# Designing a minibinder for an archaeal methyltransferase

A loop tryptophan, met by four side chains from two helices of the starting binder, is the landmark of this site. The target is an archaeal putative ribosomal RNA large subunit methyltransferase H, or possibly one domain of it, and the binder has 92 residues in four helices.

Target sequence: MGSLLFEVAFAFFPNGHHPMEIRWKDWFMVLSIRQRIEEAHSGVHGMGRFTVHAHGVPKEKAMRELIEMYGRRIKARGISIEFHSAKLEPDAYVDRLLTKRGNLILLDEGGEQDDSVAFAKRFEHWQLASDGVHFAIGPAEGWPDHLGLANLQRLSLSCMTFPHELATVLLVEQLYRATEIQRGSGYHKA

Starting binder sequence: SVFRQIKEELRQLVQGLQRFVADALRKERDPKVRKQLRHLQRLLGMRAEMVEEAQENADDLGRVLQNIERIFMMIANNPALRKLAEEFQAAQ

Here is the predicted structure of the unmutated complex.
Amino acid sequence: MGSLLFEVAFAFFPNGHHPMEIRWKDWFMVLSIRQRIEEAHSGVHGMGRFTVHAHGVPKEKAMRELIEMYGRRIKARGISIEFHSAKLEPDAYVDRLLTKRGNLILLDEGGEQDDSVAFAKRFEHWQLASDGVHFAIGPAEGWPDHLGLANLQRLSLSCMTFPHELATVLLVEQLYRATEIQRGSGYHKA
Amino acid sequence: SVFRQIKEELRQLVQGLQRFVADALRKERDPKVRKQLRHLQRLLGMRAEMVEEAQENADDLGRVLQNIERIFMMIANNPALRKLAEEFQAAQ
């Protein structure tokens, strides 16, 4: 039972190394705490919450308006947007992202690419995650060399490079499109 | 209560990891590994604050636990840090 919960909690770490391989005694305390929290948390799981994180509020009016438009459409569908202070240094922005509960997925041009239909299928899979999902847009200067980023999943919207404000617009639009594909609406046309 | 006990145990986990990092920083000479240990030290400081600020309920303590679990995973998946952790555990 604890082993199954352990595997589910860490199923998306592709490097495959677990603290159990170190024989770290404190890890058994982690497993014990996990079990007690899950027993106490008998309420509804899997609220399906998604958060898009960006470094800095959009400066361009057109970008801000598009983000707000798509943001309003998807908020009722469990997708929110969080803007972090532009004054945060890149390492500090990463530190804050690493405090979030749930899966953290980085937007990175070298990450996995999908067409819109494939992305919608991955979105469906992410909706099953009980702890929620976070997408993070990198700072304008790019992701820093930070220990906490090494084993995170990476998503690419395109092999091309986009300014971070436009990348935010594109991600939010693709999330909206994914929800429309799920609803069977005519928004997505081949 | 169960949640007060869990909060105390989370505090102990962070303190144990802080002791590991402090011991590793005293011994490690490689500048690249020392930089990683200082990053880890900063992240642990944030976790200590999260523990103290956490409300005593399943949701908030679960969030704190997951962030501590991330620290263990970072160590396990970094060869230099994994080796240091193995040596630390063997010396205990």

All structures and outcomes here come from computation, not from experiment. Each variant makes one replacement in the binder and is compared with the best design so far.

## 1. What does N77R do?

Binder N77, on helix 3, hydrogen-bonds to the backbone of target H17 and touches target H17 and N151.

Prediction: Affinity stays about level. Arginine bonds to the backbone of target F13 instead and lies against F13, G16 and N151, apparently trading one set of contacts for an equivalent one. N77 stays.

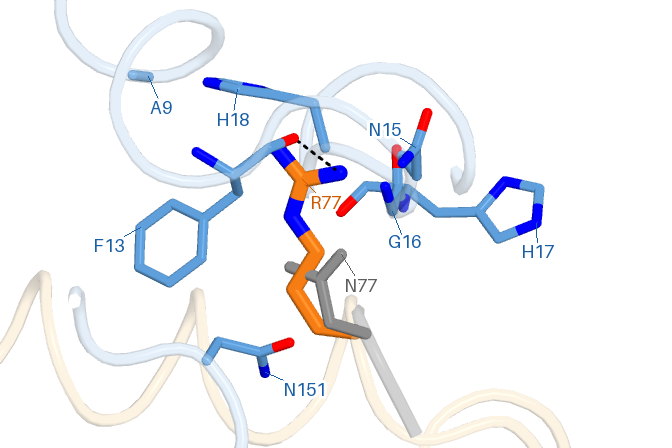
N77R beside target F13, G16, H17 and N151, with the old side chain gray, the new one orange and target residues blue. Dashes in these pictures mark polar contacts in a single prediction; only those that persist from model to model count as bonds in the text.

## 2. How does R63Q fare?

Binder R63, on helix 3, rests against target R101.

Prediction: No real change in affinity is expected. Glutamine keeps that contact, which suggests that removing the positive charge is not enough to matter. R63 stays.

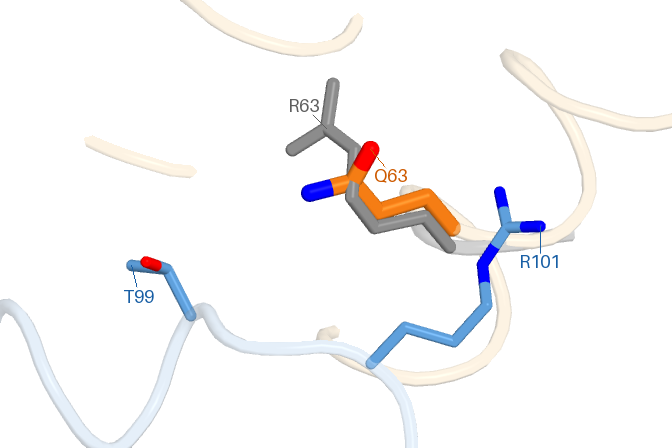
R63Q with target T99 and R101.

## 3. What follows from R70W?

Binder R70, on helix 3, hydrogen-bonds to the backbone of target L98, K100 and G102.

Prediction: Affinity is roughly unchanged. Tryptophan gives up those bonds to lie against target F13 and L152, while binder M73 reaches target A9 and binder M74 leaves target L98. Nonpolar packing may offset the lost bonds. R70 is kept.

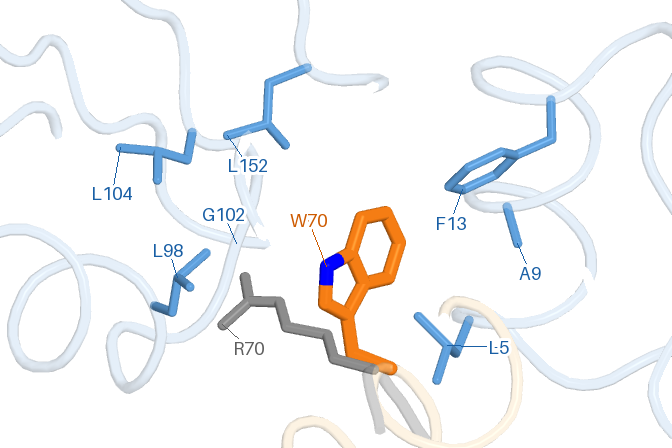
R70W among target A9, F13, L98, G102 and L152.

## 4. What is the effect of E69V?

Binder E69, on helix 3, touches target W27 and V30 and forms a salt bridge with target R34.

Prediction: The replacement is expected to reduce affinity. Valine touches only W27, and binder M50 loses target T99. The likely cost is the missing charge partner for R34, so E69 remains.

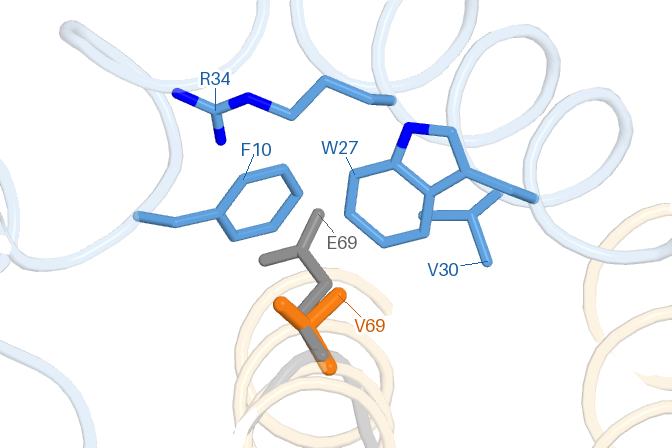
E69V with target W27, V30 and R34.

## 5. How does F20L compare?

Binder F20, on helix 1, has no consistent contact with the target in the starting design.

Prediction: Modelled affinity falls sharply, and the binder cannot be placed with confidence. Interface contacts do not explain this; the ring may support the binder's own fold. F20 stays.

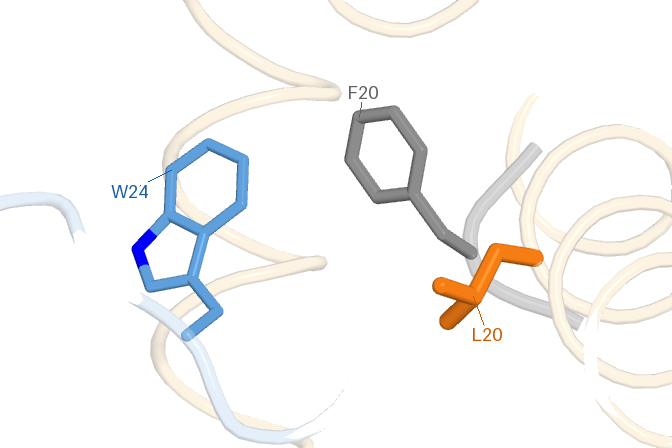
F20L near target W24.

## 6. What happens with A85I?

Binder A85, on helix 4, sits against the landmark tryptophan, target W24.

Prediction: Affinity holds about steady. Isoleucine touches the same ring and finds no other partner, so the extra bulk seems tolerated but unrewarded. A85 stays.

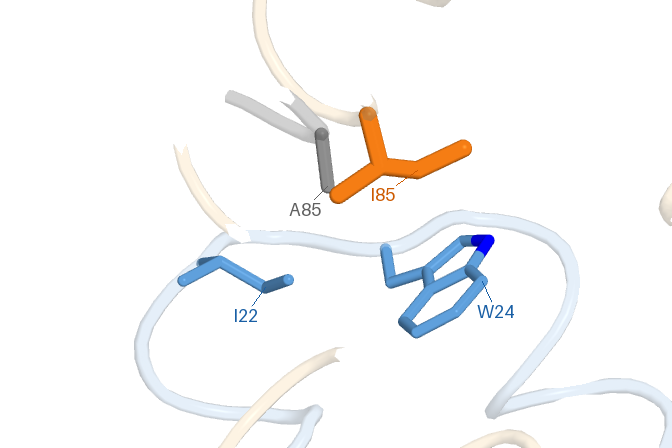
A85I with target I22 and W24.

## 7. What does M50L do?

Binder M50, on helix 2, leans on target T99.

Prediction: Computed affinity hardly moves. Leucine makes no lasting contact with the target, which implies that this one contributes little. M50 is kept.

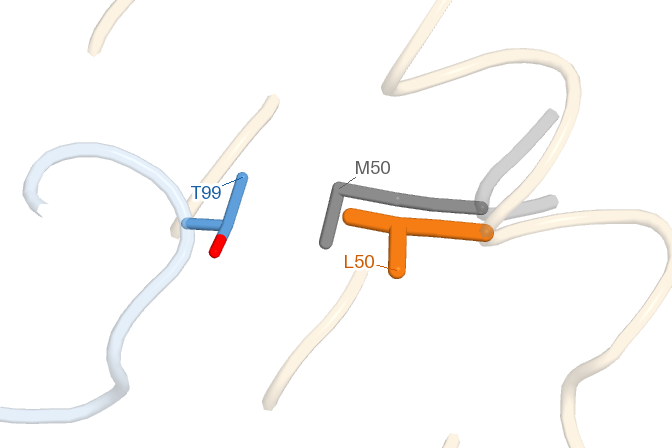
M50L near target T99.

## 8. How does Q12M fare?

Binder Q12, on helix 1, only grazes target M29.

Prediction: The variant is expected to bind about as well. Methionine settles on no target residue, probably because the position lies at the rim of the interface. Q12 stays.

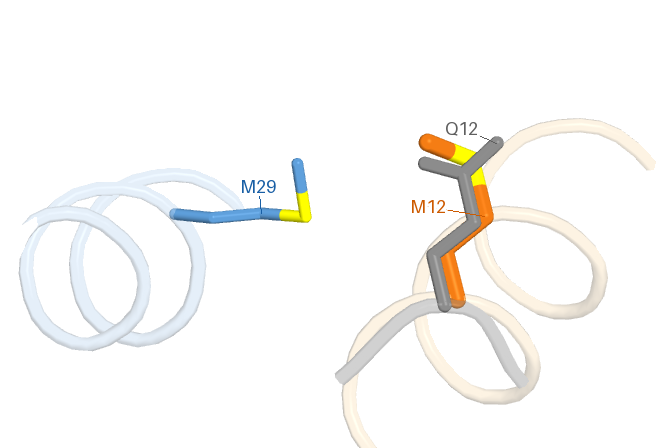
Q12M near target M29.

## 9. What follows from L40Y?

Binder L40, on helix 2, makes a nonpolar contact with target L147.

Prediction: Affinity falls, and no reliable bound arrangement emerges. The larger, more polar tyrosine may not fit where leucine does, though no modelled contacts confirm this. L40 remains.

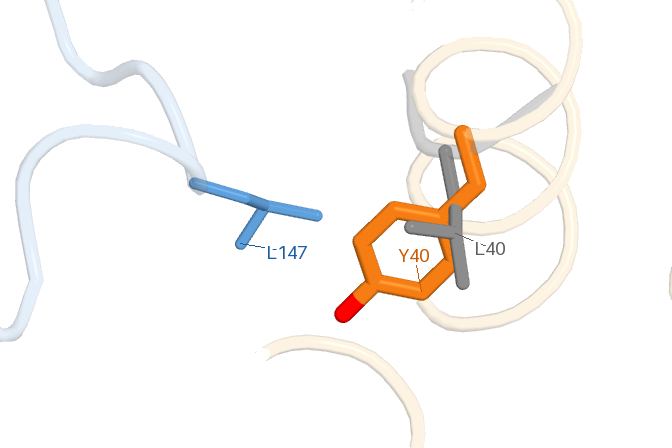
L40Y with target L147.

## 10. What is the effect of E69D?

Binder E69 still pairs with target R34 and touches target W27 and V30.

Prediction: Affinity is about the same. The shorter aspartate loses W27 and V30 but keeps the salt bridge. Set beside the valine result, this suggests that charge matters more here than packing. E69 stays.

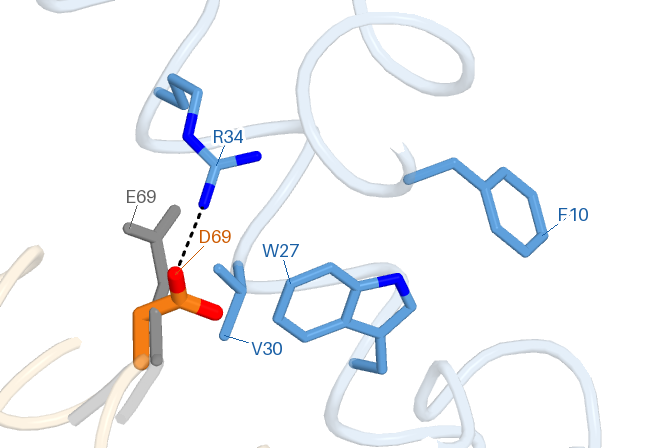
E69D with target W27, V30 and R34.

## 11. How does Q66E compare?

Binder Q66, on helix 3, lies against target R101 and hydrogen-bonds to the backbone of target G102.

Prediction: Modelled affinity drops, and the binder's placement becomes uncertain. Glutamate lacks the amide's hydrogen-bond donor and brings a negative charge near target D131, either of which could be responsible. Q66 is kept.

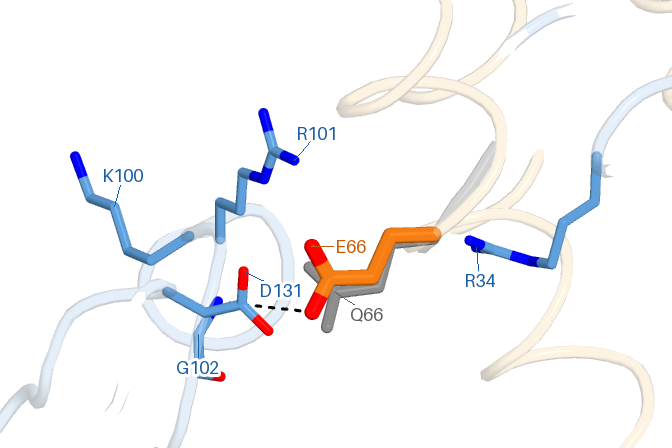
Q66E among target R34, R101, G102 and D131.

## 12. What happens with L13I?

Binder L13, on helix 1, nestles against D26, M29 and V30 of a target helix.

Prediction: Little difference in affinity is expected. Isoleucine keeps all three partners, so either nonpolar shape seems to serve, although binder E9 loses its packing with target I33, and binder N77 with target H17. L13 stays.

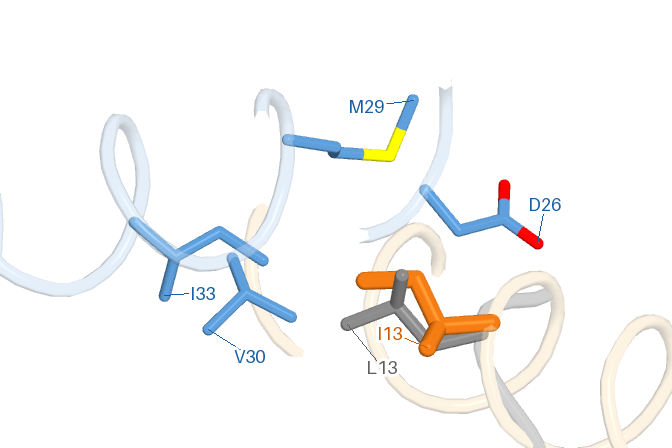
L13I with target D26, M29, V30 and I33.

## 13. What does L43F do?

Binder L43, on helix 2, touches target D95, L98 and H146.

Prediction: Affinity remains much as it was. Phenylalanine keeps L98 and H146 but not D95. Binder R47 and M74 lose target L98, while binder D59 gains target H45, so the ring seems to rearrange contacts without net benefit. L43 stays.

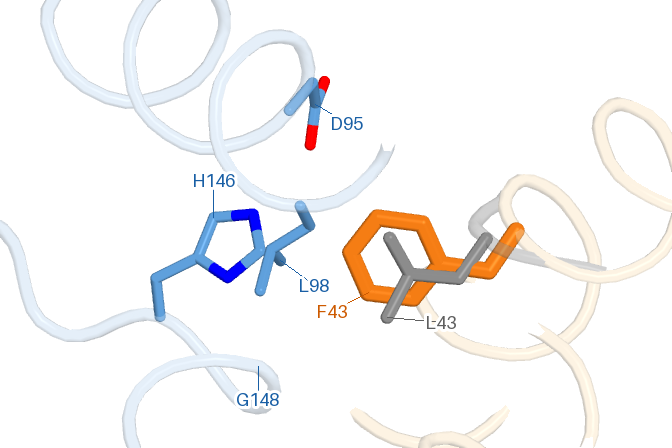
L43F with target D95, L98 and H146.

## 14. How does H39Q fare?

Binder H39, on helix 2, rests on target H146.

Prediction: Computed affinity rises sharply. Glutamine hydrogen-bonds to the backbone of target D145 and L147. Its flexible amide can both donate and accept hydrogen bonds, which probably suits this stretch of backbone better than a ring does. H39Q is carried forward.

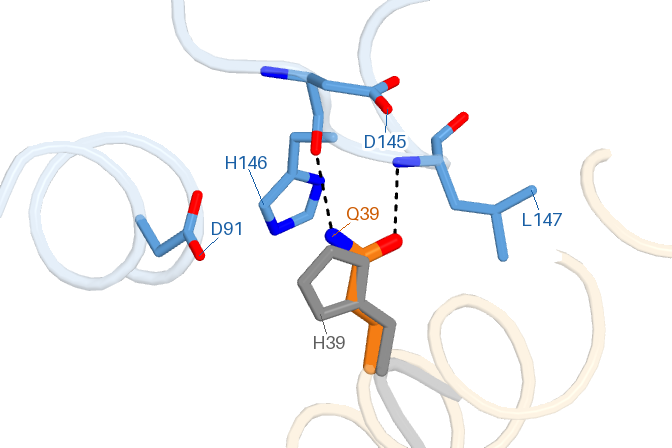
H39Q with target D145, H146 and L147.

## 15. What follows from R63H?

In the best design so far, which carries Q39, binder R63 lies against target R101.

Prediction: The replacement is expected to enhance affinity. Histidine keeps R101 and bonds to the backbone of target T99. Binder Q66 leaves target R101 and gains a hydrogen bond to target D131, while binder D59 loses its bond to target H41. Since glutamine made no difference earlier, the ring's shape may matter more than the removal of charge. R63H is carried forward.

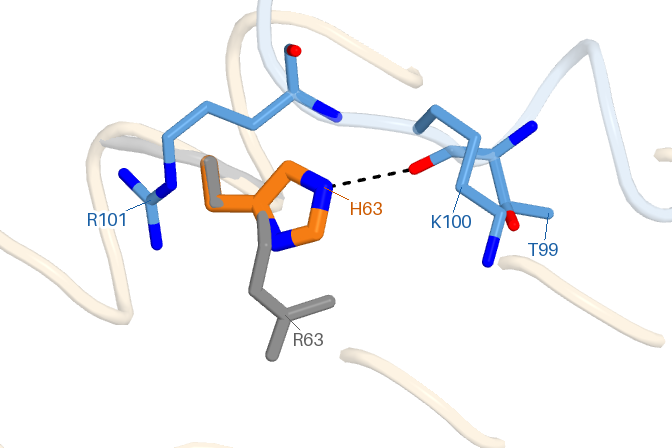
R63H with target T99, K100 and R101.

## 16. What is the effect of H63Q?

Binder H63 bonds to the backbone of target T99 and touches target R101.

Prediction: Affinity falls steeply. Glutamine retains both contacts, so the T99 bond alone cannot explain histidine's advantage. Binder Q66 returns to target R101 and loses target D131, binder D59 loses a salt bridge with R101, and binder I6 loses target I33. Histidine may work by positioning its neighbors, and it stays.

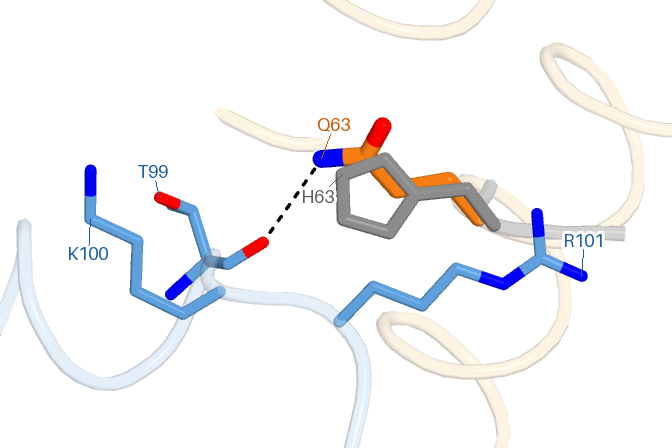
H63Q with target T99, K100 and R101.

## 17. How does L81F compare?

Binder L81, on helix 4, meets target L147.

Prediction: A large loss of affinity is expected. Phenylalanine still touches L147, and binder Q39 now packs there too. Farther away, binder L13, L17 and Q66 lose target V30, W24 and D131, respectively. The bulkier ring may shift the whole binder. L81 is kept.

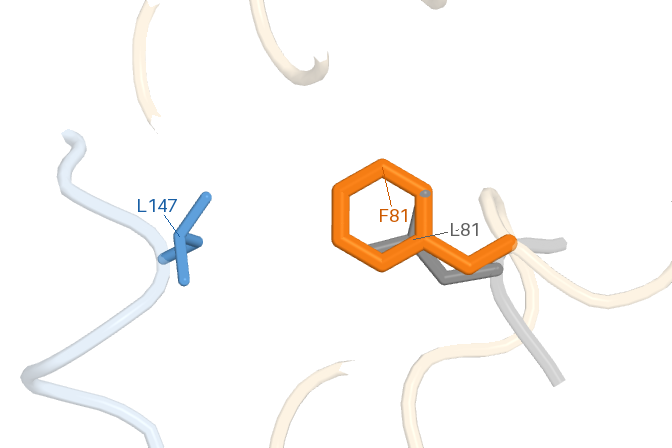
L81F with target L147.

## What does this target want from a binder?

The best design overall is H39Q+R63H, with a confidently modelled interface and predicted affinity far above that of the start.

Final binder sequence: SVFRQIKEELRQLVQGLQRFVADALRKERDPKVRKQLRQLQRLLGMRAEMVEEAQENADDLGHVLQNIERIFMMIANNPALRKLAEEFQAAQ

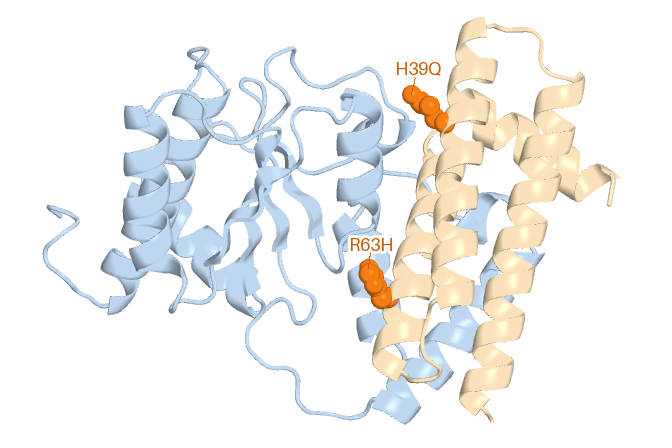
The final complex, with the target pale blue, the binder pale orange and the side chains that differ from the start as orange spheres.

The predictions favor well-placed polar groups along the target's loops. Binder position 39 does best with glutamine, which reaches the backbone of target D145 and L147. Position 63 prefers histidine beside target T99 and R101, and position 66 prefers a neutral amide to an acid near target G102 and D131. Position 69 favors an acid of either length facing target R34.

Nonpolar contacts carry much of the remaining modelled interface. Binder I6, L10, L13 and L65 cover the target helix bearing V30, I33 and I37, while binder L17, F20, F72, I75 and A85 gather around target W24. Most of these were not varied, so their individual importance is unknown. Beside target L147, the predictions favor leucine at binder positions 40 and 81.

The replacements to avoid, by these predictions, are aromatic rings at those two positions, leucine at 20, glutamine in place of histidine at 63, an acid at 66 and loss of the acid at 69. Binder positions 12, 13, 43, 50, 70, 77 and 85 each accept the alternative tried, with no clear gain in predicted affinity.